# Fitting a nanobody to a RidA family protein

A proline in a surface loop marked this site on the target, a RidA family protein. Side chains from the nanobody's CDR1, framework and CDR3 gathered around it, while other binder residues reached along the loop and onto a nearby strand and helix.

Target sequence: MSIQKVYTGSAWEQSVGYCRALRIGNRIEVAGTTAMQGGEVIGEGDPYEQTKYILQIIEQALKQLDAGMHQVVRTRMYVTDISRWEEIGRAHGEFFQEVQPVATMVEVQALIDPRLLVEIEVEAYVE

Starting nanobody: EVKLVESGGGLVQPGGSLRLSCAASGRISSINFTGWYRQTPGKQRDLVAGIFFDDGTYYGDSVKGRFTISRDNTKNTVYLQMNSLKPEDTAVYYCAAITASFDPRLARIYWGQGTQVTVSS

The predicted pose of the binder on its target:
């Protein structure tokens, strides 16, 4: 069974040994993704914008695996301030209103960079 | 189980310099990020500067070019050199450490007690 992998060029992928996404047959796993580009945080202070940017990254990774957002079955969201869930949920809904994956949102004490407010991992399945 | 002790705050004239120190003890091998935050009364703590496990650095826009963060691994201490200080730099400065993991449910943040910096004419 071949395994297709996607890398985004993040320094963490090489130093820690992980990929952005992988596909095994019909199943796709997308690693925890944050709103980071080249050492800069996109949407600093704004969990809606961070969520939107994260989901754009995930969408591009799925495209590289011959898949799309419509095939997402589960999202897990790790956030630093759960009281802002409505902002995060709004961005999530803009991508998934018709797809309606199962979803979990949970508060964590921190992410690896304190400017990051949201981290999202995704599971997808291609029929 | 990380303990942070700040020192080096004080009163300084505009244009002056201070060096803050943050000494870490406990399970320090798990620290992935150490940062300096500052807080004025009635406001949230703002990230001022930080240093990652790989020596990558971050500086807030208001301090870039004036502040320098560095680390001495033999003393387990992170320093913030603050030059060209302005009255708006007046705040309580807190050291924080993140013991991050690839599983974000396991990440923790630890805070020091804070040290006062006052830039006053």
């Amino acid at each position: 069974m071949s395994i297709q992998k996607v890398y985004t060029g993040s320094a963490w992928e090489q130093s820690v040994g992980y990929c952005r996404a992988l596909r095994i047959g019909n199943r796709i796993e997308v690693a925890g993704t944050t709103a980071m580009q080249g050492g800069e945080v996109i949407g600093e202070g704004d969990p809606y914008e961070q969520t939107k940017y994260i989901l754009q990254i995930i969408e591009q990774a799925l495209k590289q695996l011959d898949a799309g957002m419509h095939q997402v079955v589960r999202t897990r969201m790790y956030v630093t301030d759960i009281s802002r869930w409505e902002e995060i949920g709004r961005a999530h809904g803009e991508f998934f209103q018709e797809v309606q994956p199962v979803a979990t949102m949970v508060e964590v004490q921190a992410l690896i960079d304190p400017r990051l407010l949201v981290e999202i991992e995704v599971e997808a399945y291609v029929e | 189980e990380v303990k942070l002790v700040e020192s080096g705050g004080g009163l300084v004239q505009p244009g002056g310099s201070l060096r803050l120190s943050c000494a870490a003890s406990g399970r320090i091998s798990s620290i992935n990020f150490t940062g300096w935050y500052r807080q004025t009364p009635g406001k949230q703590r703002d990230l001022v500067a930080g240093i990652f496990f790989d020596d990558g650095t971050y500086y807030g826009d208001s301090v870039k070019g004036r502040f320098t963060i560095s680390r001495d691994n033999t003393k387990n201490t992170v320093y913030l050199q603050m030059n060209s200080l302005k009255p708006e730099d007046t705040a309580v400065y807190y050291c924080a450490a993140i013991t991050a993991s690839f599983d974000p449910r396991l990440a923790r943040i630890y805070w020091g007690q804070g040290t006062q910096v006052t830039v006053s004419s």

All structures and binding changes were computed predictions, with nothing measured at the bench. Residues were numbered sequentially along each chain, not by an antibody scheme. Each variant was built on the current lead, the best design so far, and compared with it.

## The target's loop and helix

The first variant carried p.Ile109Arg in CDR3, and predicted affinity fell steeply. Binder Ile109 had made a backbone hydrogen bond to target Gln109, but the arginine variant could not be placed reliably. Arginine offers the same backbone groups, so its long, charged side chain was the likely problem.

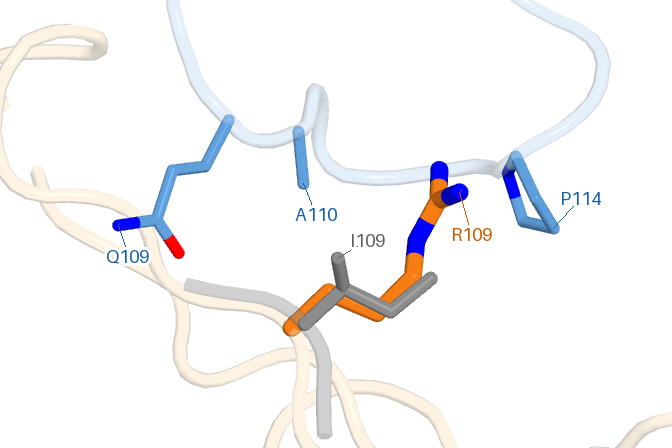
The p.Ile109Arg swap, with the old side chain gray, the new one orange, and target Gln109, Ala110 and Pro114 blue. Throughout, dashed lines are the polar contacts of just the one model drawn; the description keeps to bonds found in a majority of the models.

In CDR2, p.Phe53Ser left predicted binding about unchanged. The phenylalanine had rested against target Trp12, whereas serine found no lasting partner. Binder Tyr58 gained a hydrogen bond to target Glu44, so either that compensated or the aromatic contact had contributed little.

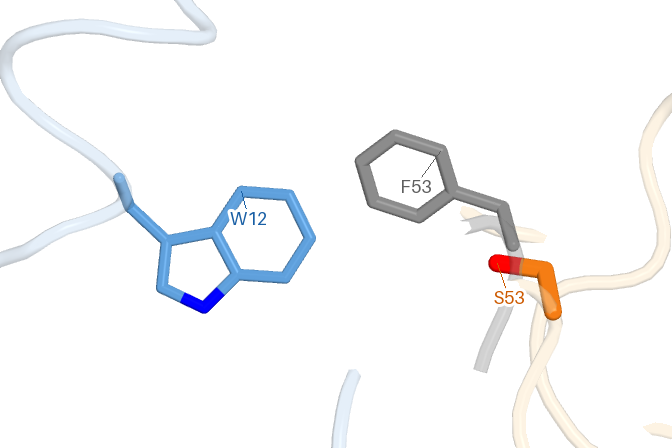
The p.Phe53Ser swap beside target Trp12.

## CDR3 at target Tyr78 and Gln109

The p.Pro104Val variant scored far below the current lead, still the starting design. Proline had lain against target Tyr78, and with valine no dependable binding arrangement emerged. Proline's ring restricts the backbone and may have held CDR3 in shape.

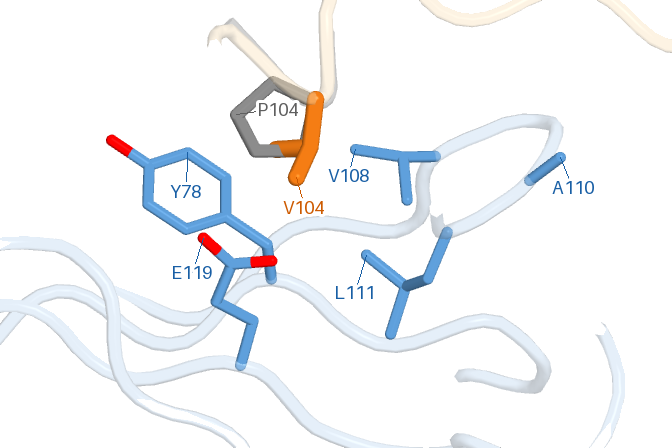
The p.Pro104Val swap among target Tyr78, Val108 and Leu111.

Next came p.Arg108Leu, which was predicted to weaken binding greatly. Binder Arg108 had touched target Gln109, and the swap left the whole docking uncertain. A hydrophobic side chain may have been ill suited to this polar neighbourhood.

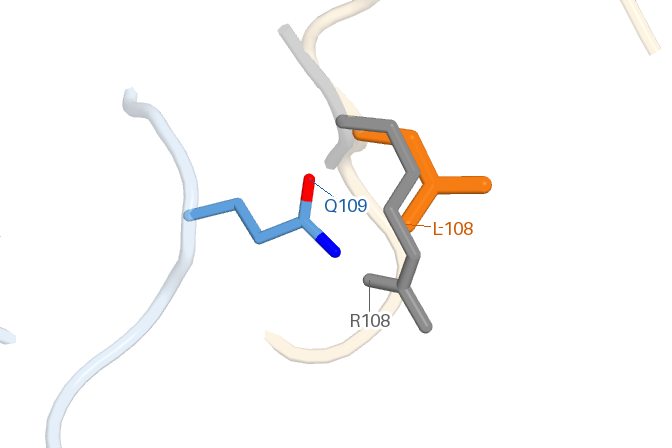
The p.Arg108Leu swap beside target Gln109.

With p.Arg105Ala, predicted affinity dropped sharply. The arginine had leaned on target Tyr78, while the alanine variant had no well-defined position on the target. A methyl group probably could not replace arginine's reach toward that ring.

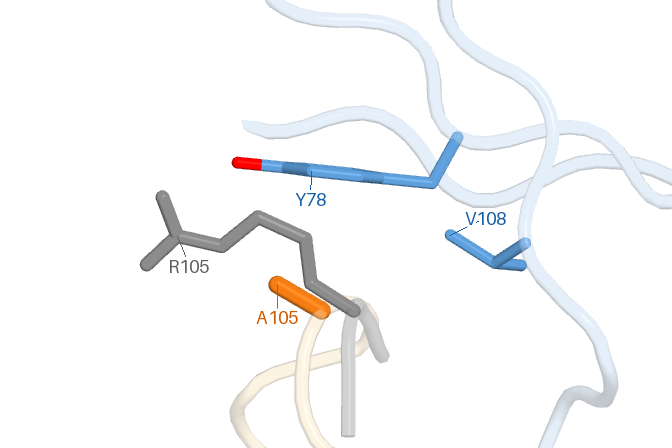
The p.Arg105Ala swap near target Tyr78 and Val108.

The swap p.Pro104Leu was expected to hurt binding badly. Proline's contact with target Tyr78 gave way to a complex too uncertain to interpret. Since neither valine nor leucine served, proline's shape seemed more important than hydrophobicity alone.

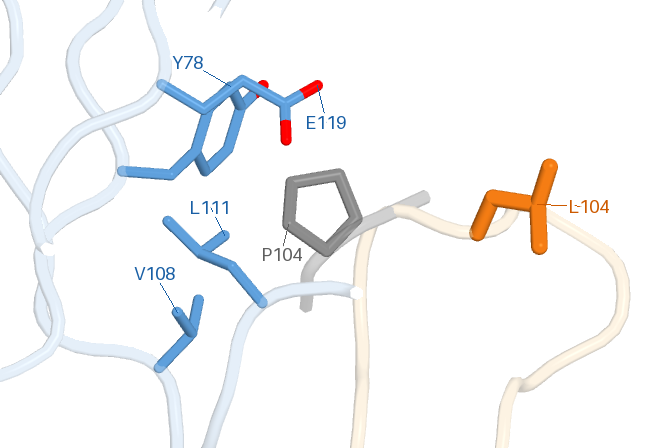
The p.Pro104Leu variant overlaid on the earlier design's pose, near target Tyr78, Val108 and Leu111.

## CDR3 along the target's loop

The p.Ile109Val variant scored above the starting design and became the current lead. Valine, one carbon smaller, kept the backbone hydrogen bond to target Gln109 and also nestled against that residue. Elsewhere, binder Asp54 gained a hydrogen bond to target Trp12, and binder Pro104 met target Leu111. The compact side chain may have let the nanobody settle more snugly.

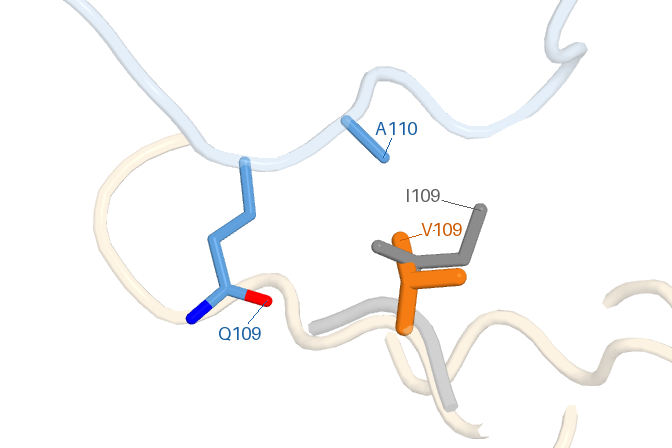
The p.Ile109Val swap beside target Gln109 and Ala110.

Adding p.Ala107Asn raised predicted affinity, and the current lead now carried both swaps. Like alanine, asparagine sat against target Ala110, but it also hydrogen-bonded to that residue's backbone. A loop's exposed backbone offers good partners for an amide. This bond plausibly outweighed the packing lost between binder Pro104 and target Val108 and Leu111, and between binder Arg108 and target Gln109.

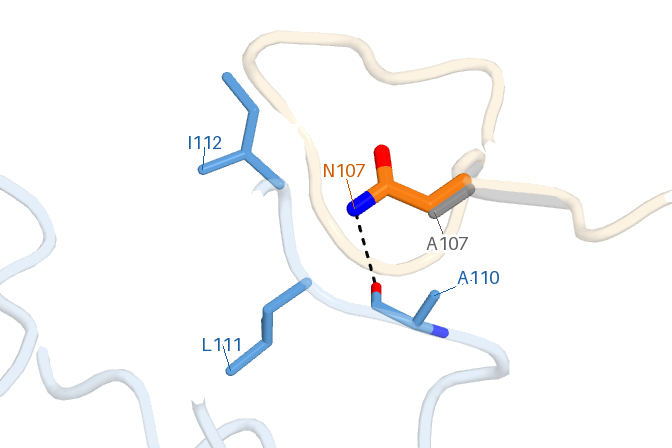
The p.Ala107Asn swap alongside target Ala110, Leu111 and Ile112.

## CDR2 and CDR3 across the site

On this background, p.Phe53Ser scored about level with the current lead and was not kept. Serine only grazed target Trp12, where phenylalanine had packed. The repeated result suggested that the binder's ring was dispensable.

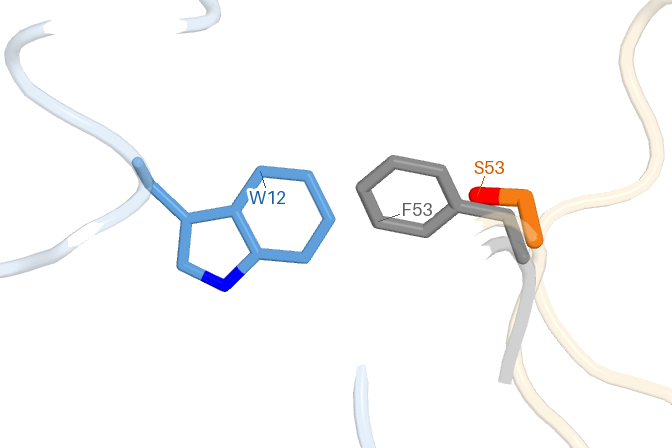
The p.Phe53Ser swap facing target Trp12.

In CDR3, p.Asp103Asn was predicted to weaken binding. Neither residue held a consistent contact with the target, and binder Pro104 regained its packing against target Val108, so the contacts did not explain the decline. The negative charge may have helped organize CDR3 itself.

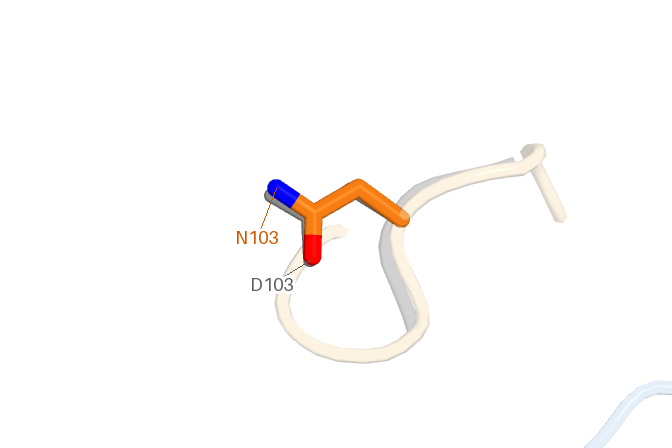
The p.Asp103Asn swap, with no target residue near enough to draw.

After p.Arg108Ile, predicted affinity fell. Both side chains merely brushed target Gln109, and binder Pro104 recovered contact with target Val108 and Leu111, leaving no obvious cause. Together with the leucine variant, this hinted that arginine's charge or polarity mattered beyond direct contact.

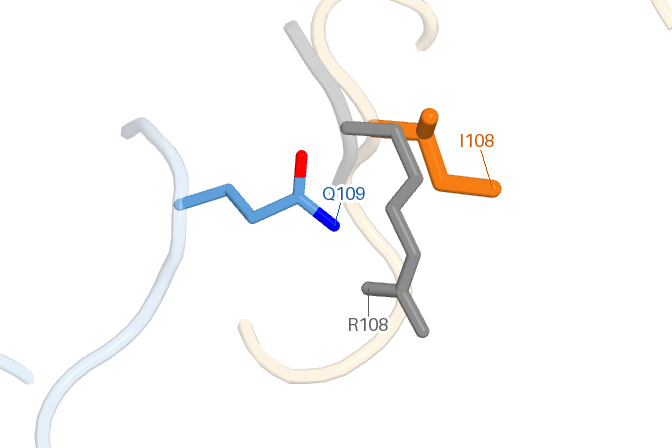
The p.Arg108Ile swap next to target Gln109.

The CDR2 variant p.Tyr58Asp scored far below the current lead. Tyrosine had lain against target Arg115, and aspartate formed a salt bridge with it instead. An exposed charge pair must compete with water, and this one apparently could not replace a broad aromatic face against the arginine.

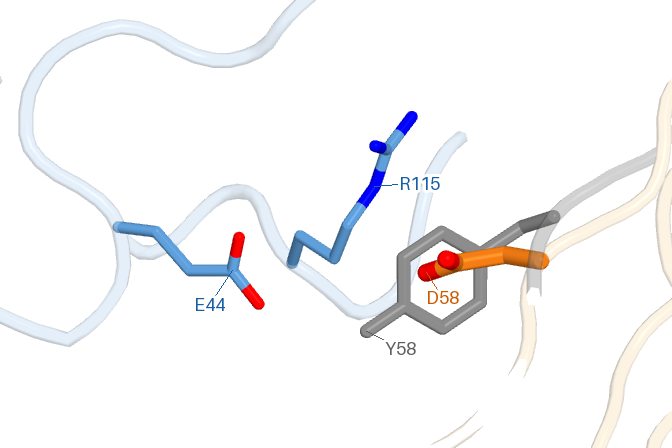
The p.Tyr58Asp swap near target Glu44 and Arg115.

Back in CDR3, p.Asn107Tyr was expected to hurt binding severely. Asparagine had fitted against target Ala110 and bonded to its backbone, but the tyrosine variant yielded no trustworthy complex. A spot that accepted alanine and asparagine may have lacked room for a ring.

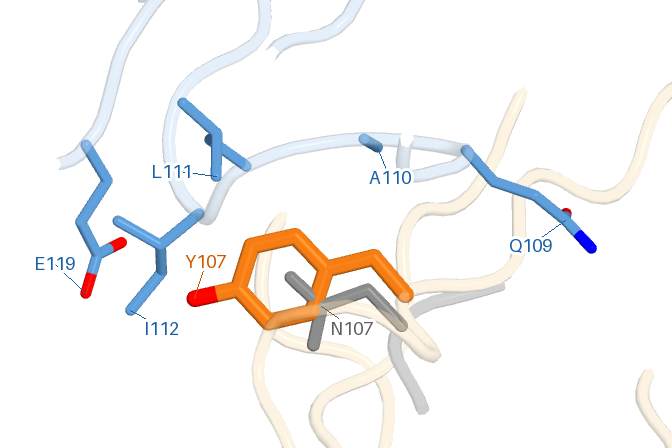
The p.Asn107Tyr variant overlaid on the earlier design's pose, near target Gln109, Ala110, Leu111 and Ile112.

The swap p.Phe102Val made little difference to predicted affinity and was not carried forward. Phenylalanine had pressed against target Val16, which the shorter valine scarcely reached. As with target Trp12, packing on this helical region appeared to add little.

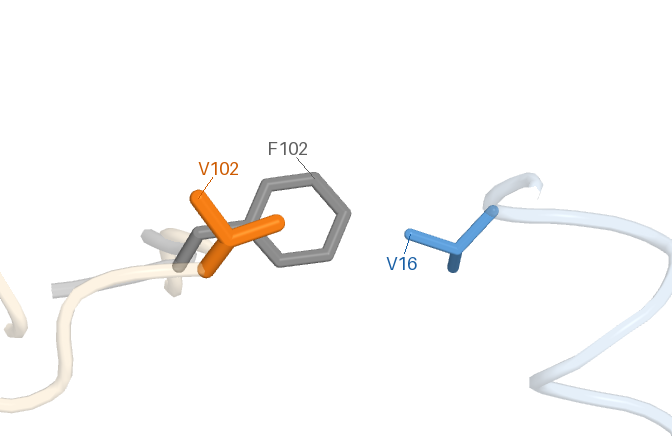
The p.Phe102Val swap beside target Val16.

Applied to the current lead, p.Arg105Ala lowered predicted affinity. Arginine had stretched across target Tyr78, Val106 and Val108, whereas alanine kept only a glancing touch on Val108. Lost reach again seemed responsible. The penalty was smaller than in the starting design, perhaps because the retained swaps steadied CDR3.

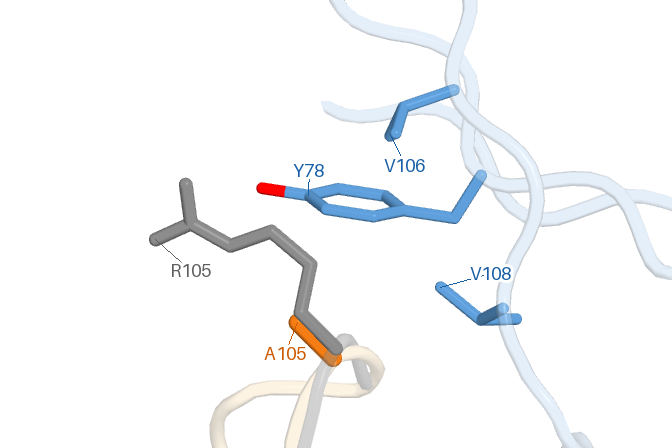
The p.Arg105Ala swap facing target Tyr78, Val106 and Val108.

## The whole interface

The best design overall combined p.Ile109Val and p.Ala107Asn. It scored far above the start, and its interface was predicted with moderate confidence.

Final nanobody: EVKLVESGGGLVQPGGSLRLSCAASGRISSINFTGWYRQTPGKQRDLVAGIFFDDGTYYGDSVKGRFTISRDNTKNTVYLQMNSLKPEDTAVYYCAAITASFDPRLNRVYWGQGTQVTVSS

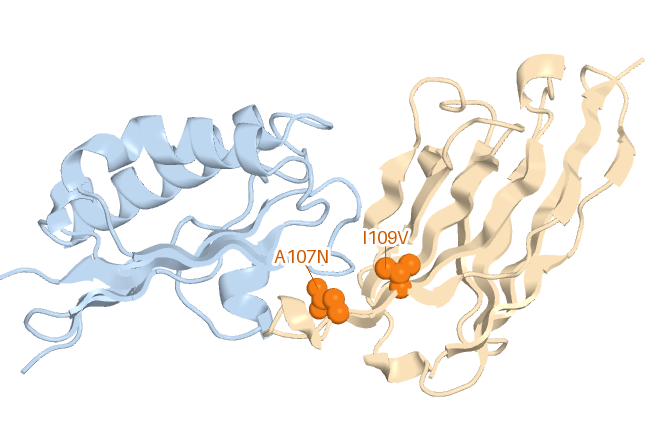
The final complex, with the target pale blue, the binder pale orange, and the side chains from p.Ala107Asn and p.Ile109Val as orange spheres.

The predictions favored a CDR3 fitted closely to the target's loop, with a compact valine at binder position 109 against target Gln109 and a small amide at binder position 107 bonding to the backbone of target Ala110. They also favored the binder's rigid Pro104 and long Arg105 against target Tyr78, and its aromatic Tyr58 against target Arg115. Binder Asp103 and Arg108 were preferred despite little direct contact, while the rings of binder Phe53 and Phe102 could each be spared. Binder Phe33 and Ile98 still flanked target Pro114, though neither was varied.

On the binder, the swaps to avoid according to these predictions were a long, charged residue at 109, a bulky ring at 107, aliphatic replacements at 104 or 108, truncation at 105, a neutral amide at 103, and trading the ring at 58 for a short acid.